# Side-chain replacements in a minibinder against a DUF4178 domain

The target is a DUF4178 domain-containing protein from the Patescibacteria group, possibly a single domain of it.

Target sequence: MKIEDLLHHLKPGSQMNIHNKPFVFAGKAKITLDGGDVRYWLYEEDGGFLAVAPDAEELVLFHLLDEEIDPQGGMILHKGDEHEFSYEDAGVATGVDGGAAAEEGDRYSFSDYESDEGRVVRLITNENTGEIKAYEGTVVVEEDILASA

Starting minibinder sequence: HRRRRRLRRRERREFLIRFIRRVLERMDRSPLPEAARRLRLRRIFHQIRQLLGDDISEEEIEEIREMIRSGGKDDDSYERVLRKLLDLLERR

Backbone model:
């Protein structure tokens, strides 16, 4: 599926397969970053999300982690792999549709930690509530995303 | 707010320089898949665009976007883009 289809043609309950695993779309959050760029978090029913950055062609599938993650000096040890801090940003949820795990008007900050093999750990803080959620992610390409017939 | 923003900008620039240098140093140890290389390059470039604002021309932006589209295909292309991004940071 193309990024344009992901952003404009999904409805709650829409199904796709990513790396041979089902993804059932539940809701979408539009995050307007402090610099003005927009990010879309396309949530699935099990609490994960597909992170889509239209201008940068970013596409990362995140799964929600049930464990607490506590970075140590810019480093996370996760599943035996070291993940180094690589990127952080912050913004406001300026649009929320359906069953997204975001509250419109709330401020979110996030920090990414990358392994040498390209896996990502993202920590997302809701600055209004103090809630922190951790995700593990893998980079996907549009060809990996297959709409269900 | 202004003083805090300036310190974050300088600190972010220095971080990115060190991050790119570490990536270059470690390229032969744990090679990334092509898609992950492109993501890393796009994320670095996104942060550079945020730092530079109007100090980077549309021509430079388009040139680098084109370089990144093929920058994950092999080690030479990947290194070339990383060094280009480093040059942008070090000239400012």
């Amino acid at each position: 599926m193309k990024i344009e289809d992901l952003l404009h043609h999904l409805k709650p309950g829409s199904q796709m397969n990513i790396h041979n695993k089902p993804f059932v779309f539940a809701g979408k959050a539009k995050i307007t970053l402090d610099g003005g760029d927009v990010r879309y978090w396309l949530y699935e029913e099990d609490g994960g999300f597909l992170a889509v950055a239209p201008d940068a062609e970013e596409l990362v599938l995140f799964h929600l982690l049930d464990e607490e993650i506590d970075p140590q000096g810019g480093m996370i040890l996760h599943k035996g792999d070291e993940h180094e801090f690589s990127y952080e940003d912050a913004g406001v949820a300026t649009g929320v549709d359906g069953g997204a795990a975001a509250e419109e008007g709330d401020r979110y900050s996030f920090s990414d930690y990358e392994s040498d093999e390209g896996r990502v750990v993202r920590l997302i803080t809701n600055e209004n509530t103090g809630e922190i959620k951790a995700y593990e992610g893998t980079v996907v390409v549009e060809e990996d995303i297959l709409a269900s017939a | 707010h202004r003083r805090r923003r300036r310190l974050r900008r300088r600190e972010r620039r220095e971080f990115l320089i060190r991050f790119i240098r570490r990536v270059l140093e470690r390229m032969d140890r744990s090679p990334l898949p092509e898609a992950a290389r492109r993501l890393r390059l796009r994320r670095i470039f996104h942060q550079i665009r945020q730092l530079l604002g109007d100090d980077i021309s549309e021509e430079e932006i388009e040139e680098i976007r084109e370089m990144i589209r093929s920058g994950g295909k092999d080690d030479d292309s990947y290194e070339r883009v990383l060094r280009k991004l480093l040059d942008l940071l070090e000239r400012r």

All structures and binding effects described here are computational predictions, and none comes from an experiment.

## Helices 1 and 2

With F19M, predicted affinity falls relative to the starting design, which serves as the template. Phe19, in the binder's helix 1, rests against target Ser86. Methionine keeps that contact, and binder Ser30 gains one with target Glu117. A flexible chain probably covers this strand surface less well than a broad, rigid ring.

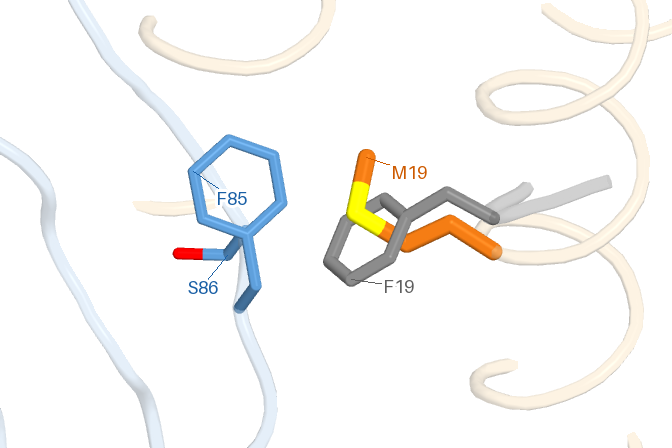
F19M beside target Phe85 and Ser86, with the old side chain in gray, the new one in orange and target residues in blue. In every panel, a dashed line is a polar contact in that particular model; the description keeps to bonds found in a majority of the models.

The F19I variant is expected to be a much weaker binder than the template. Isoleucine also reaches target Ser86, and binder Ser30 again meets target Glu117, so the contacts do not explain why it fares worse than methionine. Its shorter, β-branched shape may be a poorer substitute for the ring. Phe19 stays.

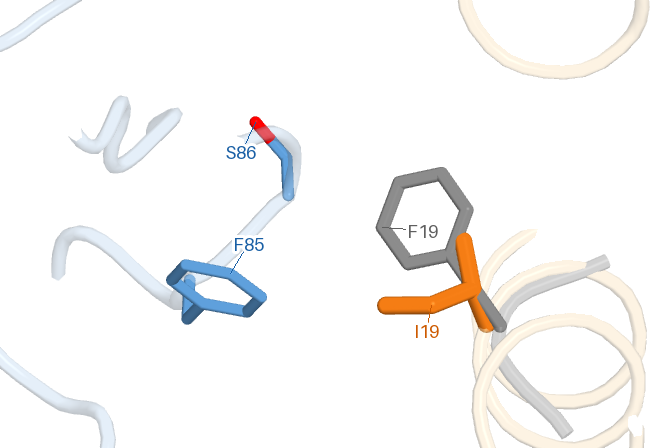
F19I with target Phe85 and Ser86.

Predicted affinity drops sharply with R40Y. In the template, Arg40 of helix 2 forms a salt bridge with target Glu114, a pairing that neutral tyrosine cannot make. The variant cannot be placed reliably on the target, so its contacts are unknown. Loss of the positive charge is a plausible cause, and the arginine is kept.

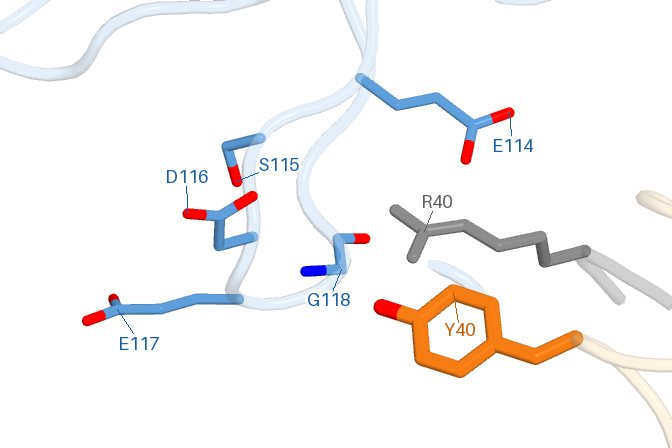
R40Y with the target segment from Glu114 to Gly118.

R43K greatly improves the modelled interface. Arg43, also in helix 2, lies against target Tyr87 and forms salt bridges with Glu58, Asp112 and Glu114, while sitting near the target's like-charged Arg122. Lysine gives up Glu58, keeps the other partners and fits closely against Asp112. Elsewhere, binder His46 gains a hydrogen bond to target Asp89, and binder Arg6 comes near target Arg107.

Because Arg122 remains close, relief of repulsion is not an evident explanation. The compact ammonium group may simply fit between the target's Asp112 and Glu114 better than a wide guanidinium group. This variant becomes the template.

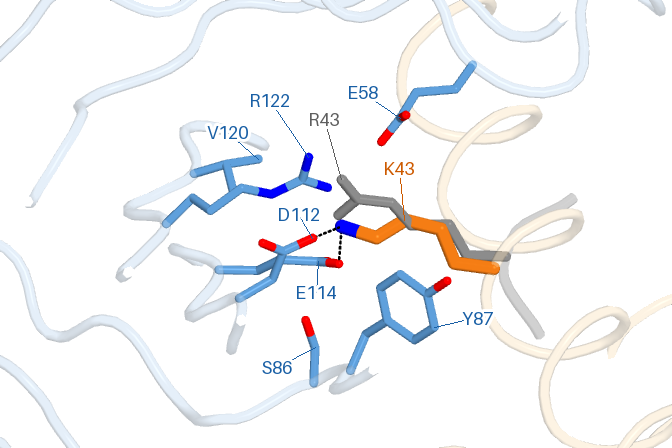
R43K among target Glu58, Tyr87, Asp112, Glu114 and Arg122.

## The N-terminal loop and the helix faces

Predicted affinity is essentially unchanged by R2K. Arg2, in the binder's N-terminal loop, only grazes target Ile132, whereas lysine settles against target Asp70. The replacement preserves the charge at what appears to be a peripheral position, and it is not carried forward.

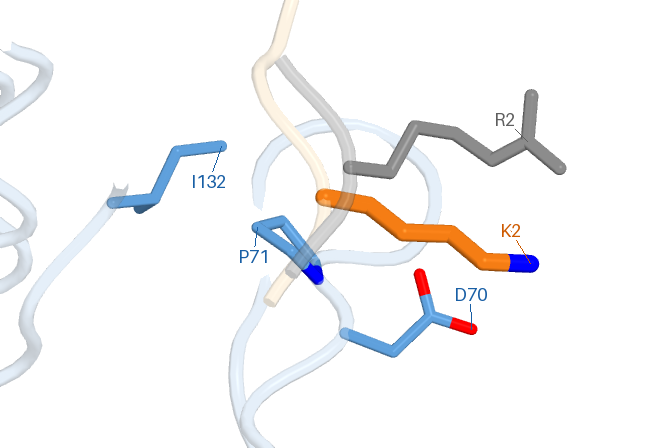
R2K near target Asp70, Pro71 and Ile132.

The modelled interface deteriorates with R4A. In this template, Arg4 extends from the loop to lie on target Phe85 and form a salt bridge with Glu88. Alanine has neither the reach nor the charge, and makes no persistent contact. Binder Arg6 also moves away from target Arg107, but removing that like-charge pairing evidently does not compensate.

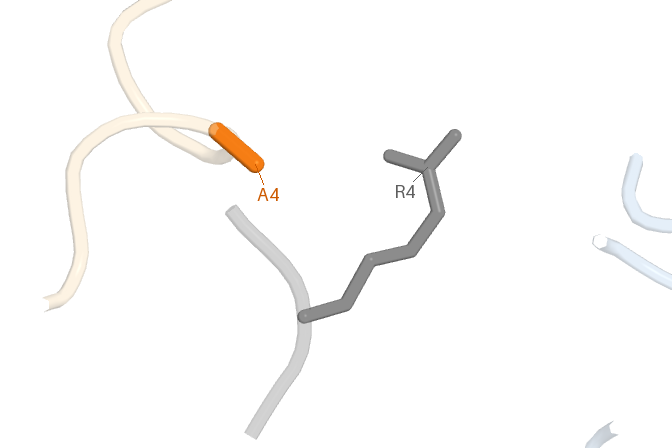
R4A, with the old binder laid onto the new pose and no target residue near enough to draw.

A36L is expected to make a much weaker binder. Ala36, in helix 2, just brushes target Val139; leucine presses against both Val139 and Gly118, while binder Arg6 again leaves target Arg107. More contact is therefore no guarantee of a better design. The likely reading is that the helix passes close to the target here, and that extra bulk hinders its seating. Ala36 is retained.

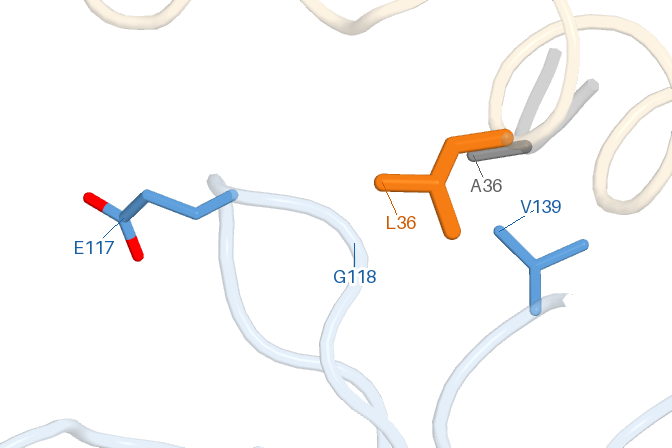
A36L with target Glu117, Gly118 and Val139.

Predicted affinity falls with L7A. Leu7 of the loop forms a backbone hydrogen bond with target Glu88, whereas alanine has no lasting contact, and binder Arg6 is no longer near target Arg107. Alanine has the same backbone groups, so the effect is presumably indirect: the leucine side chain may help hold the loop in position.

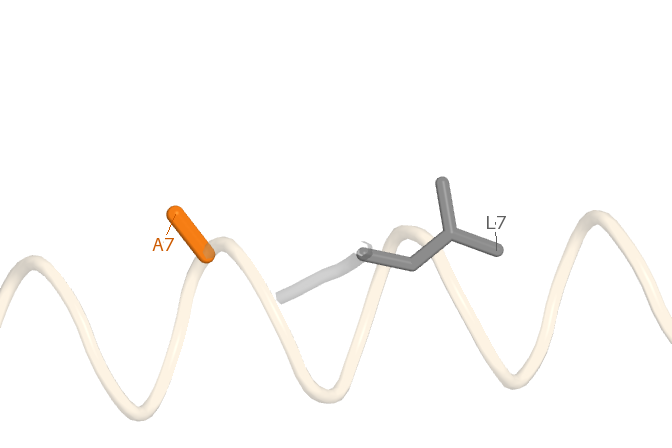
R7-region view of L7A, with the old binder laid onto the new pose and no target residue within drawing range.

F19T makes the modelled interface deteriorate severely. Threonine does not maintain the contact that Phe19 has with target Ser86, and the losses spread across both helices. The salt bridges from binder Arg12 to target Glu88 and from binder Arg65 to target Glu57 disappear, as does the hydrogen bond from binder Arg42 to the backbone of target Ala56. Together with the methionine and isoleucine variants, this suggests that the large ring helps seat the binder as a whole.

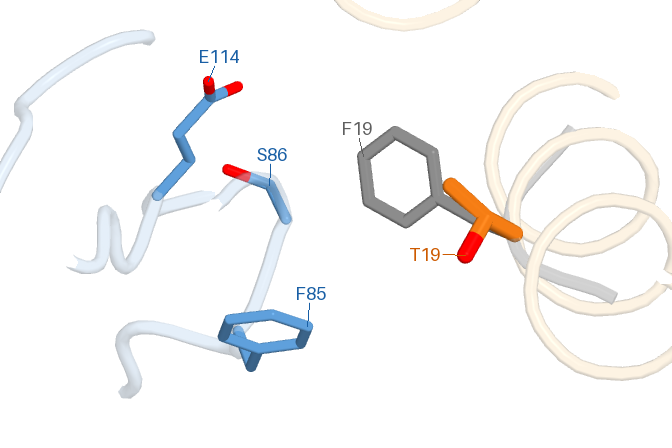
F19T with target Phe85, Ser86 and Glu114.

The R6K variant is expected to be a weaker binder. Arg6, in the loop, leans on target Glu88 despite the nearby positive charge of target Arg107. Lysine keeps the charge but holds no stable contact. The longer reach and flat guanidinium group of arginine may be what matters here, and Arg6 remains.

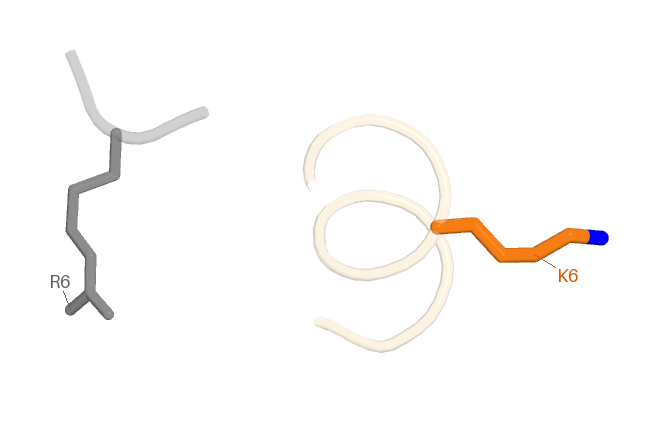
R6K, with the old binder laid onto the new pose and no target residue close enough to show.

With R4F, predicted affinity falls. Phenylalanine keeps the contact of Arg4 with target Phe85, but trades the Glu88 salt bridge for packing and a backbone hydrogen bond. Binder Arg5 also engages target Glu88. Meanwhile, binder Arg12 loses its salt bridge to that glutamate, binder Phe15 leaves target Ser86, and binder Arg6 leaves target Arg107. The loop seems to gain its new contacts at the expense of helix 1, and the R43K template stands.

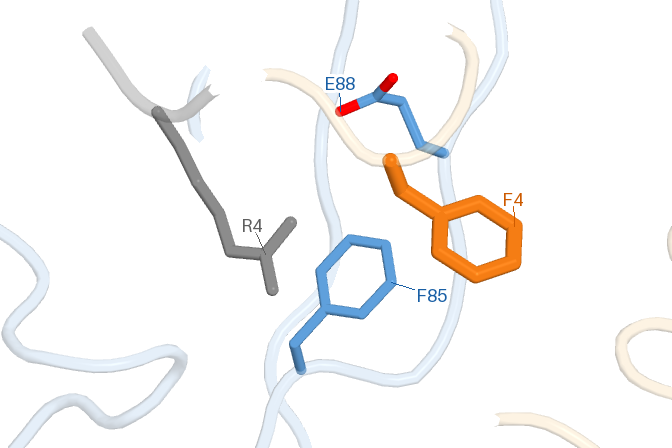
R4F with target Phe85 and Glu88, the old binder laid onto the new pose.

## The start of helix 1 and the adjoining loop

Predicted affinity rises with R12K. Arg12, in helix 1, forms a salt bridge with target Glu88; lysine keeps it and also lies against Glu88 and Phe85. The pose shifts, so that binder Arg6 forms its own salt bridge with Glu88, binder Leu7 reaches Phe85, and binder Phe15 moves from target Ser86 to Gly73. The salt bridge from binder Arg26 to target Glu84 and the hydrogen bond from binder His46 to target Asp37 are lost.

The slimmer lysine may let the loop and helix gather more closely around the target's Phe85 and Glu88. The variant, carrying R12K/R43K, becomes the template.

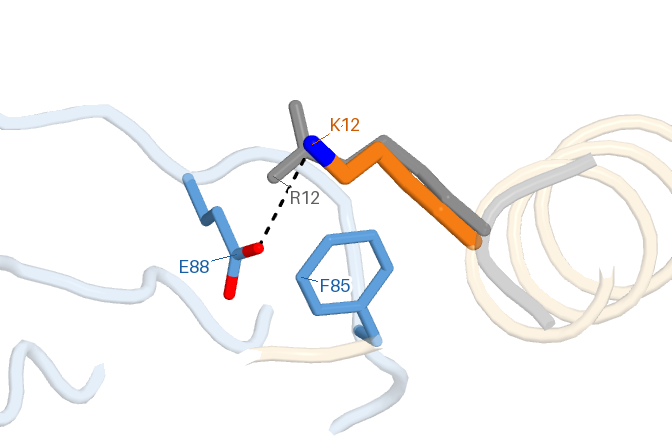
R12K with target Phe85 and Glu88, the old binder laid onto the new pose.

R4H leaves the modelled interface about as good as before. In the new template, Arg4 has different partners and rests on target Pro71 and Leu123. Histidine makes only glancing contact with these and with target Thr125 and Ile132. With no salt bridge at stake in this pose, another polar, planar group appears to suffice. The replacement is not adopted.

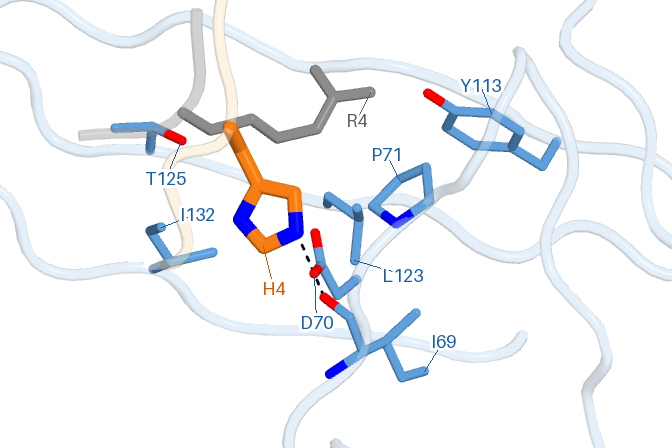
R4H near target Pro71, Leu123, Thr125 and Ile132.

R4L is expected to give a weaker binder. Although target Pro71 and Leu123 are nonpolar, leucine does not stay in contact with them as Arg4 does, and the pose shifts. Binder Arg6 leaves target Glu88 and Arg107, and binder Leu7 leaves target Phe85. Earlier contacts return: binder Phe15 with target Ser86, Arg26 with target Glu84, and Leu39 with target Val139. Like alanine and phenylalanine on the preceding template, leucine suggests that a nonpolar side chain does not suit this loop position.

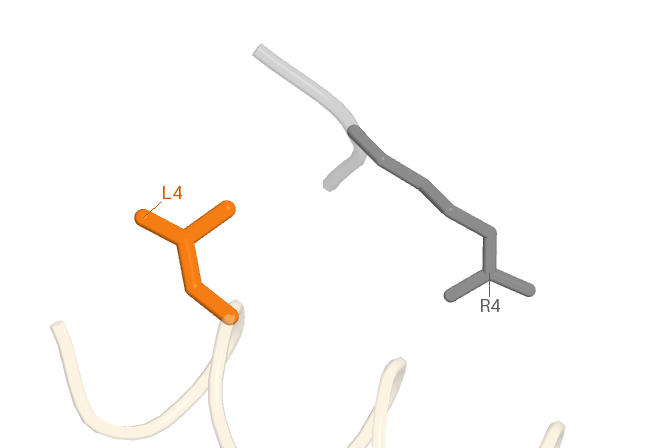
R4L, with the old binder laid onto the new pose and no target residue near enough to draw.

## Contacts along the target's strands

The modelled interface deteriorates sharply with R40E. Arg40 in the template forms a salt bridge with target Glu114 and a hydrogen bond to the backbone of Ser115. The variant binds in a different pose in the model, with glutamate against target Val92 and paired with Arg107. A negative charge is probably repelled by the acidic stretch around Glu114. As with tyrosine, removing the arginine appears to unsettle the whole binding mode.

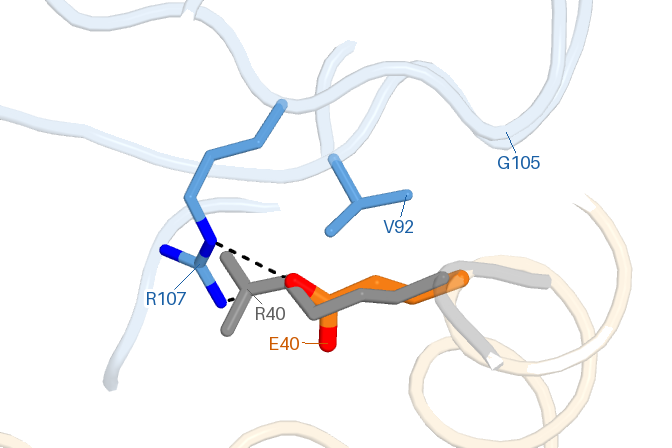
R40E with target Val92, Gly105 and Arg107, the old binder laid onto the new pose.

Predicted affinity falls with L7N. Leu7 now rests on the ring of target Phe85, a contact that polar asparagine does not sustain. The pose shifts: binder Arg6 leaves target Glu88 and Arg107, and binder Lys12 comes off Phe85. Binder Phe15 and Arg26 return to target Ser86 and Glu84, respectively, and binder Gln47 gains a hydrogen bond to the Ser86 backbone. Both this result and L7A are consistent with a sizeable hydrophobic side chain anchoring the loop.

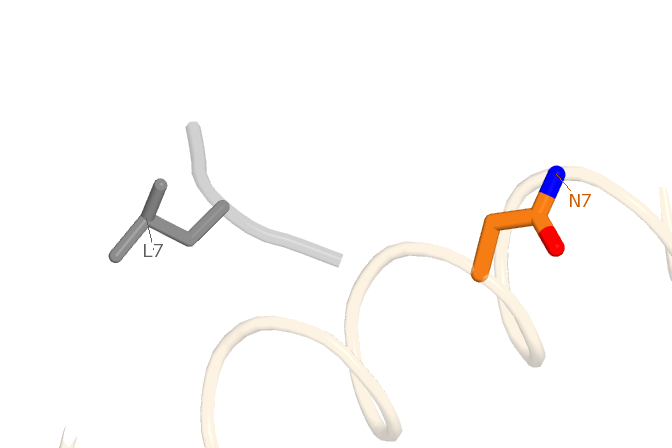
L7N, with the old binder laid onto the new pose and no target residue close enough to show.

K12Q is expected to be a far weaker binder than the template. Glutamine keeps neither the salt bridge of Lys12 with target Glu88 nor its packing against Glu88 and Phe85. The pose shifts much as with L7N: binder Arg6 and Leu7 lose their target partners, while Phe15, Arg26 and Gln47 gain the same contacts as in that variant. Since arginine and lysine both pair with Glu88, positive charge seems to be the main requirement here. Lys12 stays.

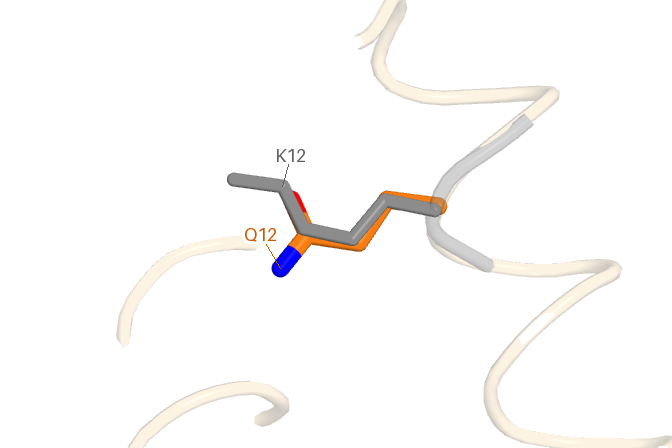
K12Q, with the old binder laid onto the new pose and no target residue within drawing range.

Q47L has no appreciable effect on predicted affinity. Gln47, in helix 2, lies against target Tyr87 and forms a hydrogen bond with the Glu88 backbone. Leucine keeps Tyr87 and exchanges the hydrogen bond for contact with Phe85. Binder Leu16 loses its contact with target Phe85, and binder Lys43 its close packing on target Asp112. Gains and losses appear to cancel, and the template keeps glutamine.

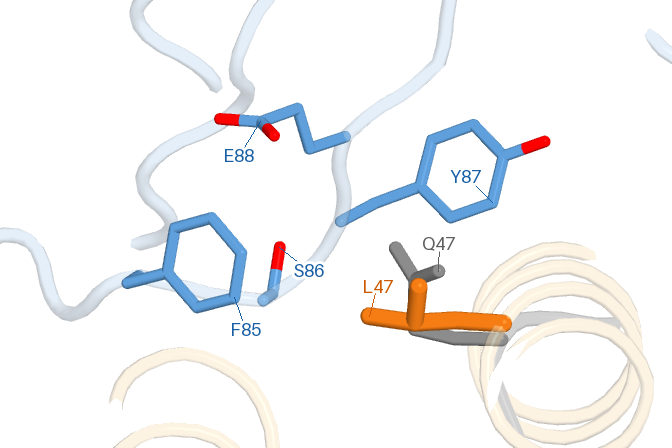
Q47L with target Phe85, Ser86, Tyr87 and Glu88.

## The resulting complex

The best design carries R12K/R43K. It is expected to be a much stronger binder than the starting design, and its interface is predicted with confidence.

Final sequence: HRRRRRLRRREKREFLIRFIRRVLERMDRSPLPEAARRLRLRKIFHQIRQLLGDDISEEEIEEIREMIRSGGKDDDSYERVLRKLLDLLERR

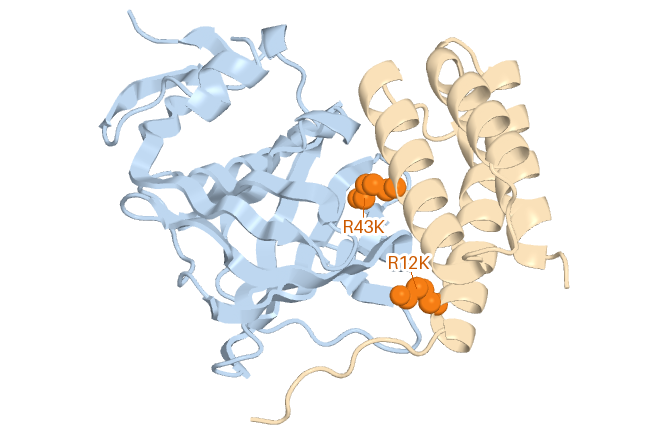
The whole final complex, with the target in pale blue, the binder in pale orange and the side chains that differ from the start as orange spheres.

## What the target wants from a binder

The predictions favor positive side chains matched in shape to the target's acidic sites. In binder helix 2, these are Lys43 at target Asp112 and Glu114, and Arg40 at Glu114 and the Ser115 backbone. Target Glu88 is best served by binder Lys12 together with Arg6. Lysine and arginine are not interchangeable: lysine is preferred at binder positions 12 and 43, and arginine at position 6.

The models also favor an aromatic ring at binder position 19, over target Glu84, Ser86 and Glu114, and a hydrophobic leucine at position 7 against target Phe85. Position 36, facing target Val139, does better with small alanine. Position 4 accepts arginine or histidine, and positions 2 and 47 tolerate lysine and leucine, respectively. Binder Phe15, Leu16, Arg18, Arg22 and His46 also contact the target in the final model, but their preferences are untested.

The predictions argue against losing the positive charge at binder position 12 or 40, replacing the ring at 19 with a nonaromatic side chain, adding bulk at 36, placing a small or polar residue at 7, and putting a nonpolar one at 4.